User: The target is an acyl-CoA thioesterase from unclassified Caldilineaceae: MARNAQIDVAVQFSETDLMGVAHHAAWVTWLEMGRLALIDGSGLPYTEIARTHHLSVVSVSLRIRRPLVFGDVARITTVLDNVGSRKVCFAYELHHKHSGVLVGTGATEHVCVDLEGRSSRLPDRVVAALRHEPAQPR

The starting minibinder is: MSRRERIRRAAREFMRIFREQFREQVRNSRARNGGGNGDIFINISFDVDDDDELLAALLAMML

In silico complex, binder last:
């Protein structure tokens, strides 16, 4: 079964326009929060990965089906869509928490880089963490 | 110009392009919907051909 992470993000006043509707750019930040939760939940937190490598975003896709307003809570479910030797892709579903309505979907594509920005292979420990839950004590 | 300065300059340009594309695609979605309640589609990709300065610039954009 594909592992997922679920988080709840309260729509912030600073993320909305004068009508209280969340700016569409705020959705990109919510995707980031979702994938960080997935990565951190793997047992290899992104802060540990970031000591040697980063995942540079090369593609962002969103389908926004319903607006969200100040006072709403977005429930974001993130899954690993694909992992290769140098790339990783995440997929996202966003629901309005209280109604359960699907408000949007997303996808992001990332290239693994070293700390100088050079394209790099994903370390084996990162691929293992993203694909599987960490094993209990050997 | 130093590598760090080149990367920072490219990151600002990528951020400008991202914002412009984002707004344009929102407008295009709304136009297709006749101003009504249709879905908004955003699809933005950067083709950097493994150029390490451009990859670093995407990282510095902090998406």
């Amino acid at each position: 079964m594909a592992r997922n992470a679920q988080i709840d993000v309260a729509v912030q006043f600073s993320e909305t326009d004068l009508m209280g509707v969340a700016h569409h750019a705020a959705w990109v930040t919510w995707l980031e929060m979702g994938r960080l939760a997935l990565i951190d939940g793997s047992g290899l937190p992104y802060t540990e990965i970031a000591r040697t490598h980063h995942l540079s975003v090369v593609s962002v896709s969103l389908r926004i089906r319903r607006p969200l307003v100040f006072g709403d809570v977005a429930r974001i479910t993130t899954v690993l869509d694909n992992v290769g030797s140098r790339k990783v892709c995440f997929a996202y579903e966003l629901h309005h928490k209280h109604s359960g309505v699907l408000v949007g979907t997303g996808a992001t594509e990332h290239v693994c880089v070293d700390l100088e920005g050079r394209s790099s292979r994903l370390p084996d420990r990162v691929v293992a963490a993203l694909r599987h839950e960490p094993a209990q004590p050997r | 110009m130093s590598r760090r300065e080149r990367i920072r300059r490219a990151a600002r340009e990528f951020m400008r392009i991202f914002r412009e594309q984002f707004r344009e695609q929102v407008r295009n979605s709304r136009a297709r919907n006749g101003g009504g309640n249709g879905d908004i589609f955003i699809n933005i990709s950067f083709d950097v051909d493994d150029d390490d300065e451009l990859l670093a610039a995407l990282l510095a954009m902090m998406l």

Where do they meet?

Reply: Binder residues 40–46 form a strand that pairs with target strand V58–I64. The binder's first helix lies against target H24, A25 and V28, and its second reaches target H54, S56 and the loop around R118. All structures and binding effects here are computational estimates that experiments would have to confirm.

User: Binder F22 rests against target H24, A25, V28 and L62. What does F22M do?

Reply: Predicted binding is improved, making this mutant the current lead. M22 keeps H24 and A25 but leaves V28 and L62, while binder I42 gains contact with H24. Flexible methionine may let its neighbors settle more closely than the rigid ring does.

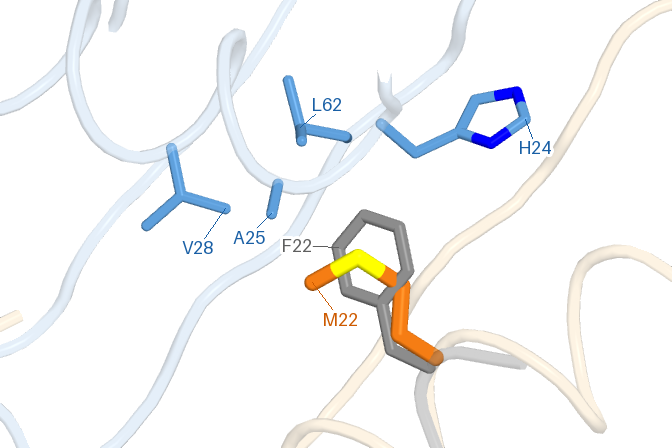
F22M beside target H24, A25, V28 and L62, with the old side chain gray, the new one orange and target residues blue. Throughout, dashed lines are the polar contacts of just the one model drawn; the description keeps to bonds found in a majority of the models.

User: What about R23D, L55H and L59A? R23 has no steady contact, L55 touches target V111, V113 and S119, and L59 touches target H54. Both leucine backbones hydrogen-bond to target S56.

Reply: This mutant comes out ahead in the prediction and becomes the current lead. D23 hydrogen-bonds to target H24. H55 keeps the S56 bond and meets target V113 and G117, while A59 keeps only H54. The new polar contact may help, but no change is tested alone.

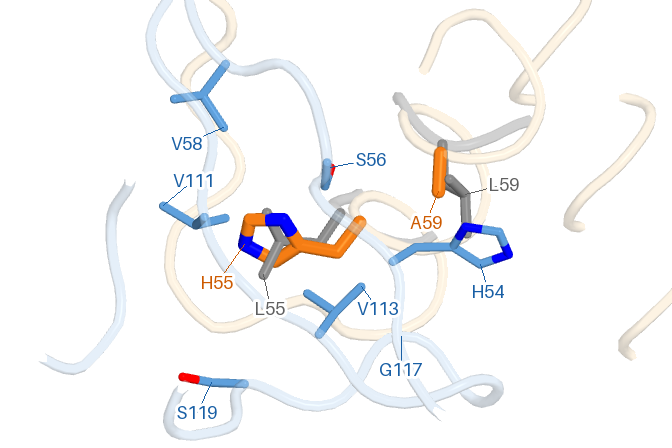
L55H and L59A near target H54, S56, V113 and G117.

User: And R3E, D39N, F46N and D52N? R3, D39 and D52 form salt bridges with target E116, R63 and R118, respectively, and F46 pairs with and leans on target V58.

Reply: Predicted binding is greatly reduced, and no reliable binding arrangement emerges. Removing the charge pairs and an aromatic side chain together probably costs too much.

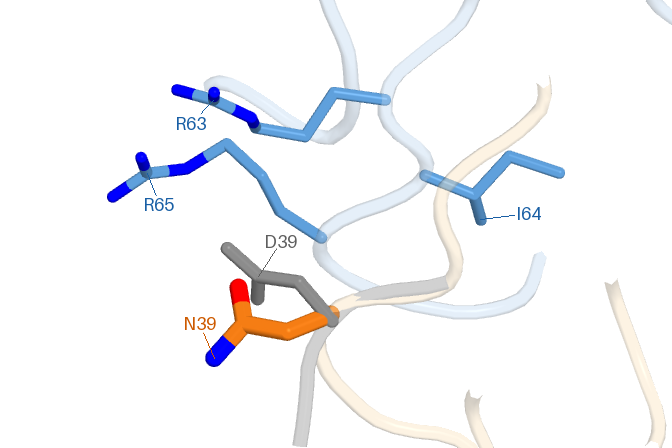
D39N beside target R63, I64 and R65.

User: How do D39N, F46D and A59L fare? D39 lies against target R63 and R65, F46 against V58, and A59 against H54.

Reply: The mutant is far inferior by the score, and its placement is uncertain. Putting a charge beside hydrophobic V58 is one possible cause.

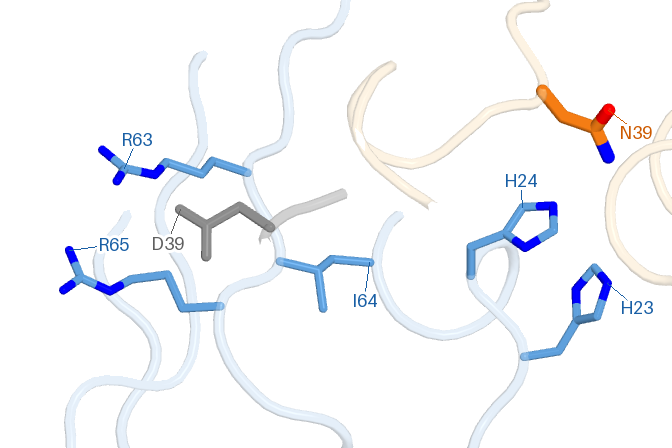
D39N, overlaid on the earlier pose, near target R63, I64 and R65.

User: What of I40D, S45D and F46I? The I40 and F46 backbones pair with target I64 and V58, while S45 only grazes target V58 and S59.

Reply: It falls far behind in the prediction, with no dependable pose. Aspartate is a poor strand former, so adding it here may disrupt the pairing, though the lost phenylalanine could also matter.

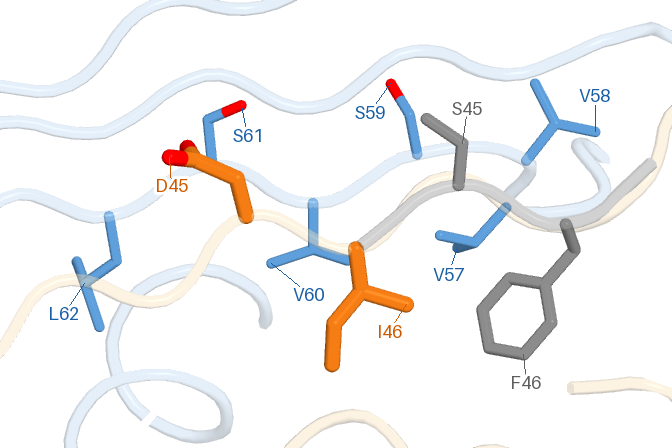
F46I and S45D, overlaid on the earlier pose, along target V57–L62.

User: Consider D39M, I42A, I44W and S45K. D39 bridges to target R63, I42 touches target H24 and pairs with L62, I44 pairs with target V60, and S45 makes little contact.

Reply: Predicted binding is sharply reduced, and the binder has no well-defined position. Shrinking one hydrophobic strand residue while enlarging another may spoil the fit.

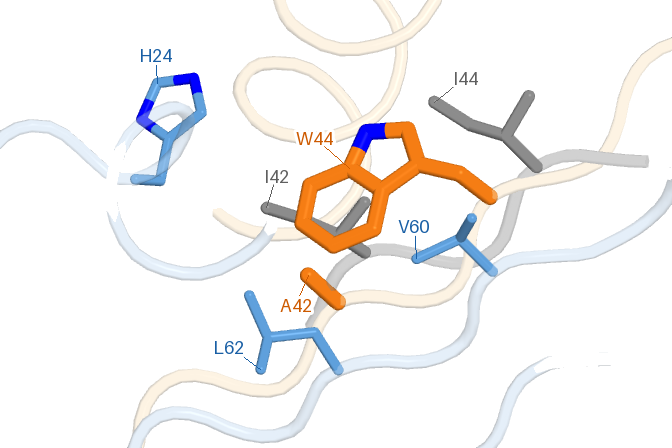
I42A and I44W near target H24, V60 and L62.

User: What happens with F18E, L58V and A59I? F18 sits on target V28 and V60, L58 brushes target S56 and V57, and A59 touches target H54.

Reply: By the score, this is much inferior. E18 and V58 make no steady target contact, I59 shifts to S56, and binder H55 loses its backbone bond to S56. Glutamate probably suits the valine patch poorly, although all three changes may contribute.

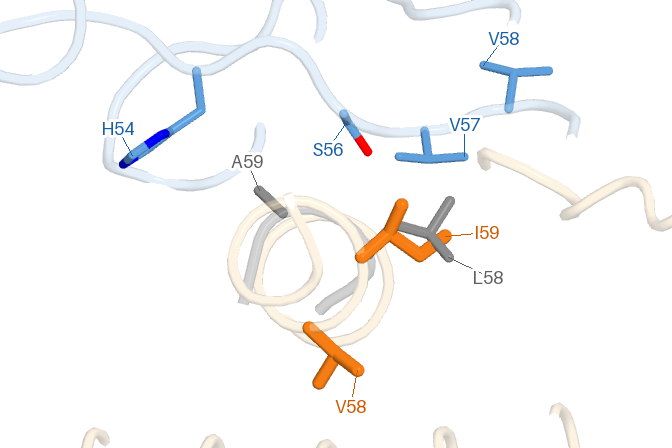
A59I and L58V near target H54, S56, V57 and V58.

User: D52 touches target G117 and forms a salt bridge with R118. What does D52R do?

Reply: It comes out behind in the prediction. R52 touches the same residues but puts positive charge beside R118, so repulsion is a likely reason. Binder F18 also loses target V60.

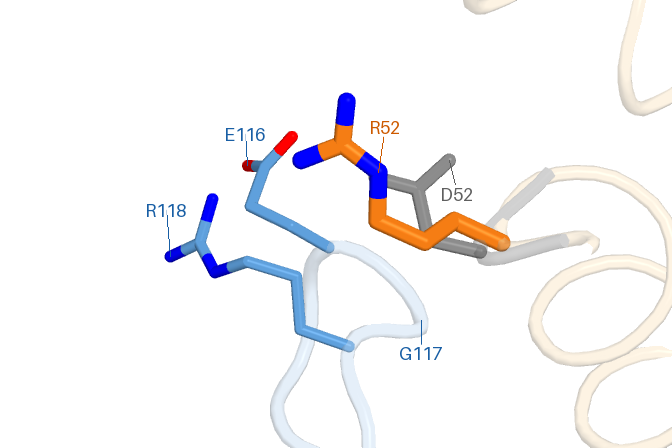
D52R beside target E116, G117 and R118.

User: And I42Y? I42 nestles against target H24 and L62, pairing with the L62 backbone.

Reply: Predicted binding is greatly reduced. Y42 keeps those contacts, reaches target V28 and hydrogen-bonds to the H24 backbone, so the contacts do not explain the loss. The larger, more polar ring may fit with strain.

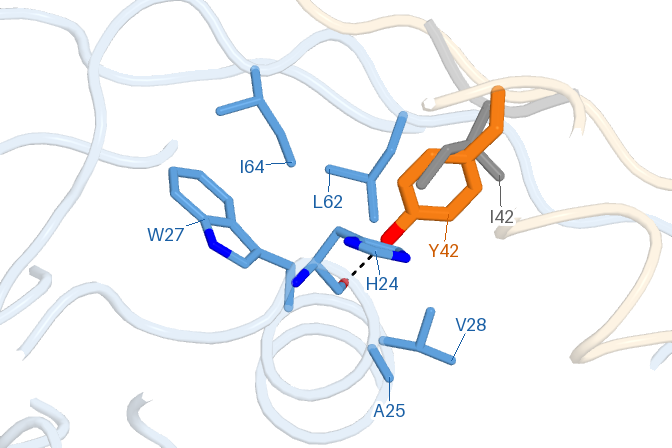
I42Y among target H24, A25, W27, V28, L62 and I64.

User: What about A10L, I44V, D52P and A56L? A10 has no steady target contact, I44 pairs with target V60, D52 bridges to target R118, and A56 skims target E116 and G117.

Reply: The mutant is superior by the score and becomes the current lead. L56 now rests on E116 and G117, P52 lies against target G117 and R118 without a salt bridge, and V44 keeps the pairing. L10 stays off the target. Closer packing on the loop may be the benefit, though the credit cannot be divided.

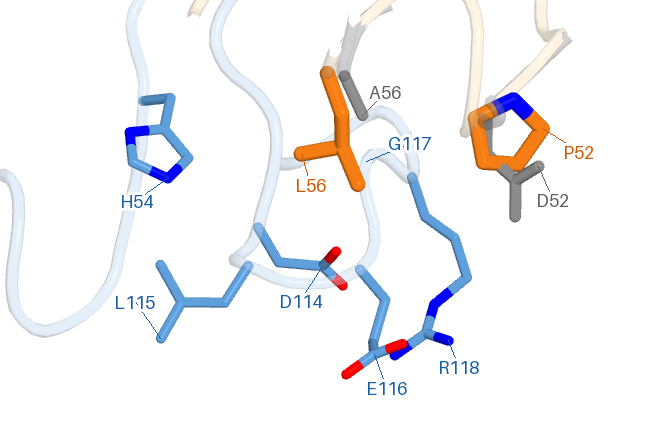
D52P and A56L beside target H54 and loop D114–R118.

User: Binder E20 has no steady target contact. How does E20A fare?

Reply: Predicted binding is essentially unchanged, and the current lead stays. A20 makes no steady contact either, which probably explains the indifference.

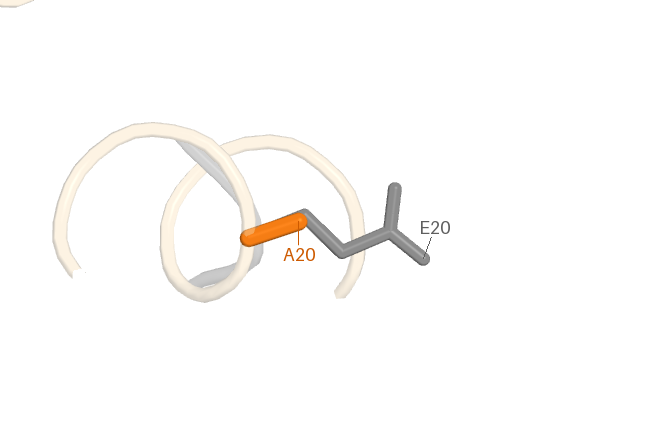
E20A, with no target residue close enough to draw.

User: Take R19Y, F41Y, F46A and L58F. R19 grazes target A25, F41 lies on target R63, F46 pairs with target V58, and L58 brushes target S56–V58.

Reply: This lands far behind in the prediction. Y19 meets A25 while binder M22 loses it, and the other changed positions keep similar contacts. The cause is unclear, but since A46 still pairs with V58, the missing ring may have supported the binder's own fold.

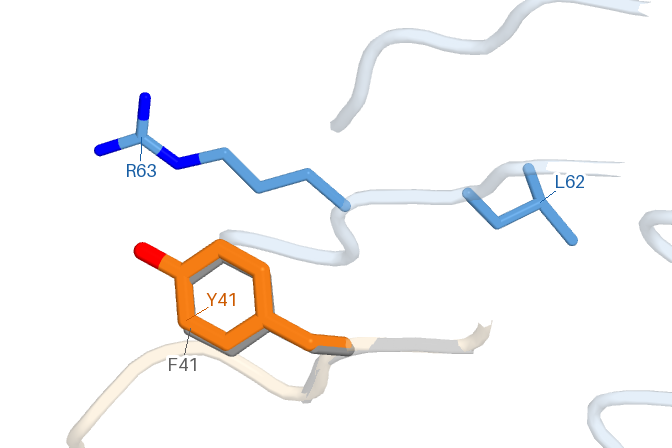
F41Y beside target L62 and R63.

User: What do D39P, F41D and L63R do? D39 bridges to target R63, which F41 also touches. L63 contacts target E32, L36 and Y46, and its backbone bonds to R35.

Reply: The mutant is about level by the score, so the current lead stands. P39 touches target R63 and D41 takes over the salt bridge. Binder R63 keeps only the backbone bond, while binder M62 gains target V60. Gains and losses may cancel.

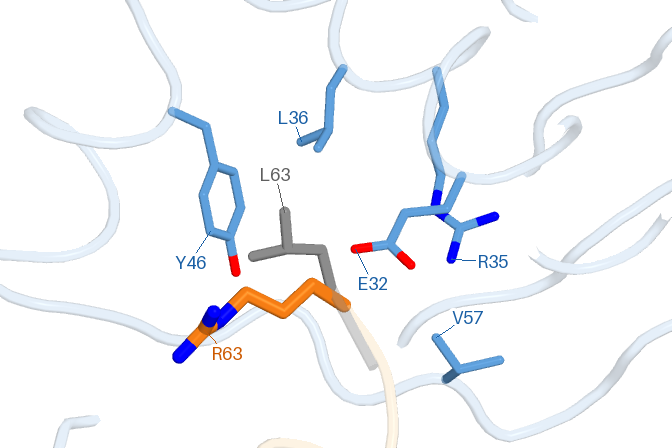
L63R near target E32, R35, L36, Y46 and V57.

User: And R4E with D39P and L63R? R4 has no steady contact, D39 meets target R63 and R65, and L63 meets target E32, R35, L36 and Y46.

Reply: Predicted binding is practically unchanged, and these changes are not kept. E4 stays off the target, P39 only skims it, and binder R63 retains the R35 bond. With no replacement salt bridge here, the one from D39 appears dispensable.

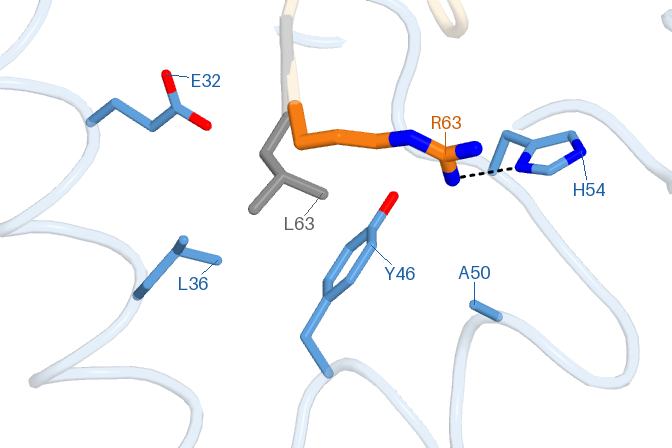
L63R near target E32, L36, Y46, A50 and H54.

User: V44 pairs with the backbone of target V60. What about V44L?

Reply: Predicted binding is reduced. L44 keeps the pairing, but binder M22 loses target V28. Valine and the earlier isoleucine both branch next to the backbone, which favors strands, and leucine may suit this position less well.

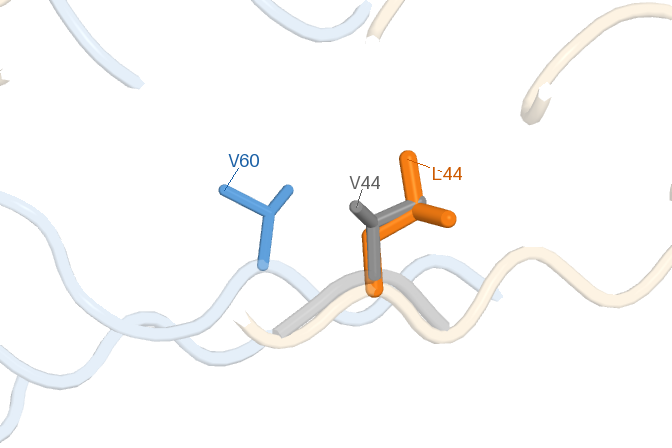
V44L beside target V60.

User: F18 covers target V28 and V60. What does F18V do?

Reply: It comes out far behind in the prediction. Binder V18 has no steady target contact, suggesting that a hydrophobic side chain also needs enough length to reach this patch.

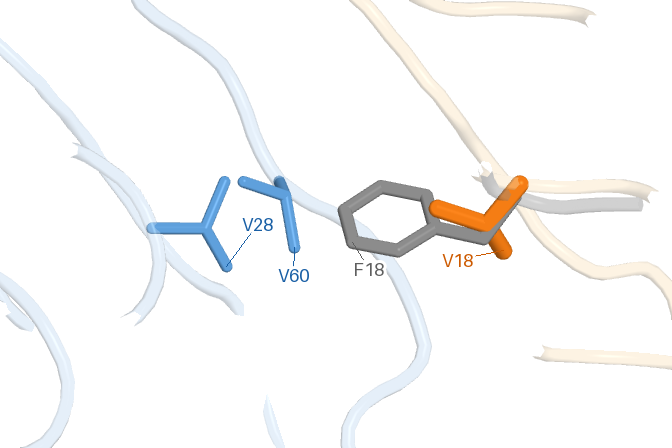
F18V near target V28 and V60.

User: Which design is best overall, and what does this target want?

Reply: The best carries A10L, F22M, R23D, I44V, D52P, L55H, A56L and L59A. It is far superior to the start by the score, with a confidently predicted interface: MSRRERIRRLAREFMRIFREQMDEQVRNSRARNGGGNGDIFINVSFDVDDDPELHLALAAMML

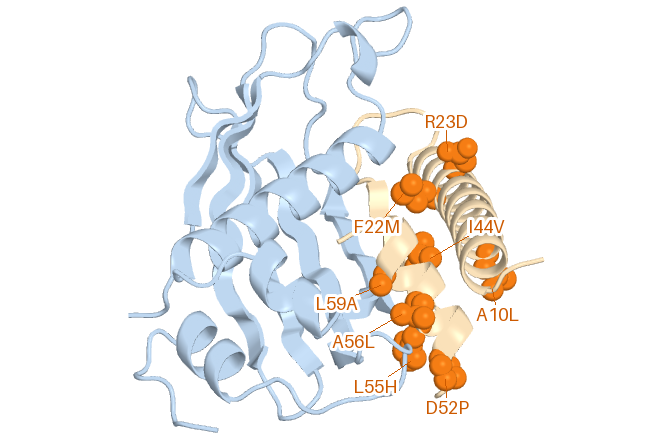
The final complex, with the target pale blue, the binder pale orange and side chains that differ from the start as orange spheres.

The predictions favor a binder strand paired with target V58–I64, with isoleucine at 42 and valine at 44. F46 seems worth keeping: every mutant replacing it falls far behind, though always with other changes. Target V28 and V60 call for a large hydrophobic residue at binder 18, and the H24 region for flexible methionine at 22.

Combined changes also support D23 as a hydrogen-bond partner for target H24, polar H55 at S56, small A59 at H54, and nonpolar P52 and L56 against the E116–R118 loop. Binder positions 4, 20, 39, 41 and 63 tolerate some substitutions. The predictions argue against a short or charged residue at 18, tyrosine at 42, leucine at 44, and positive charge at 52 beside target R118.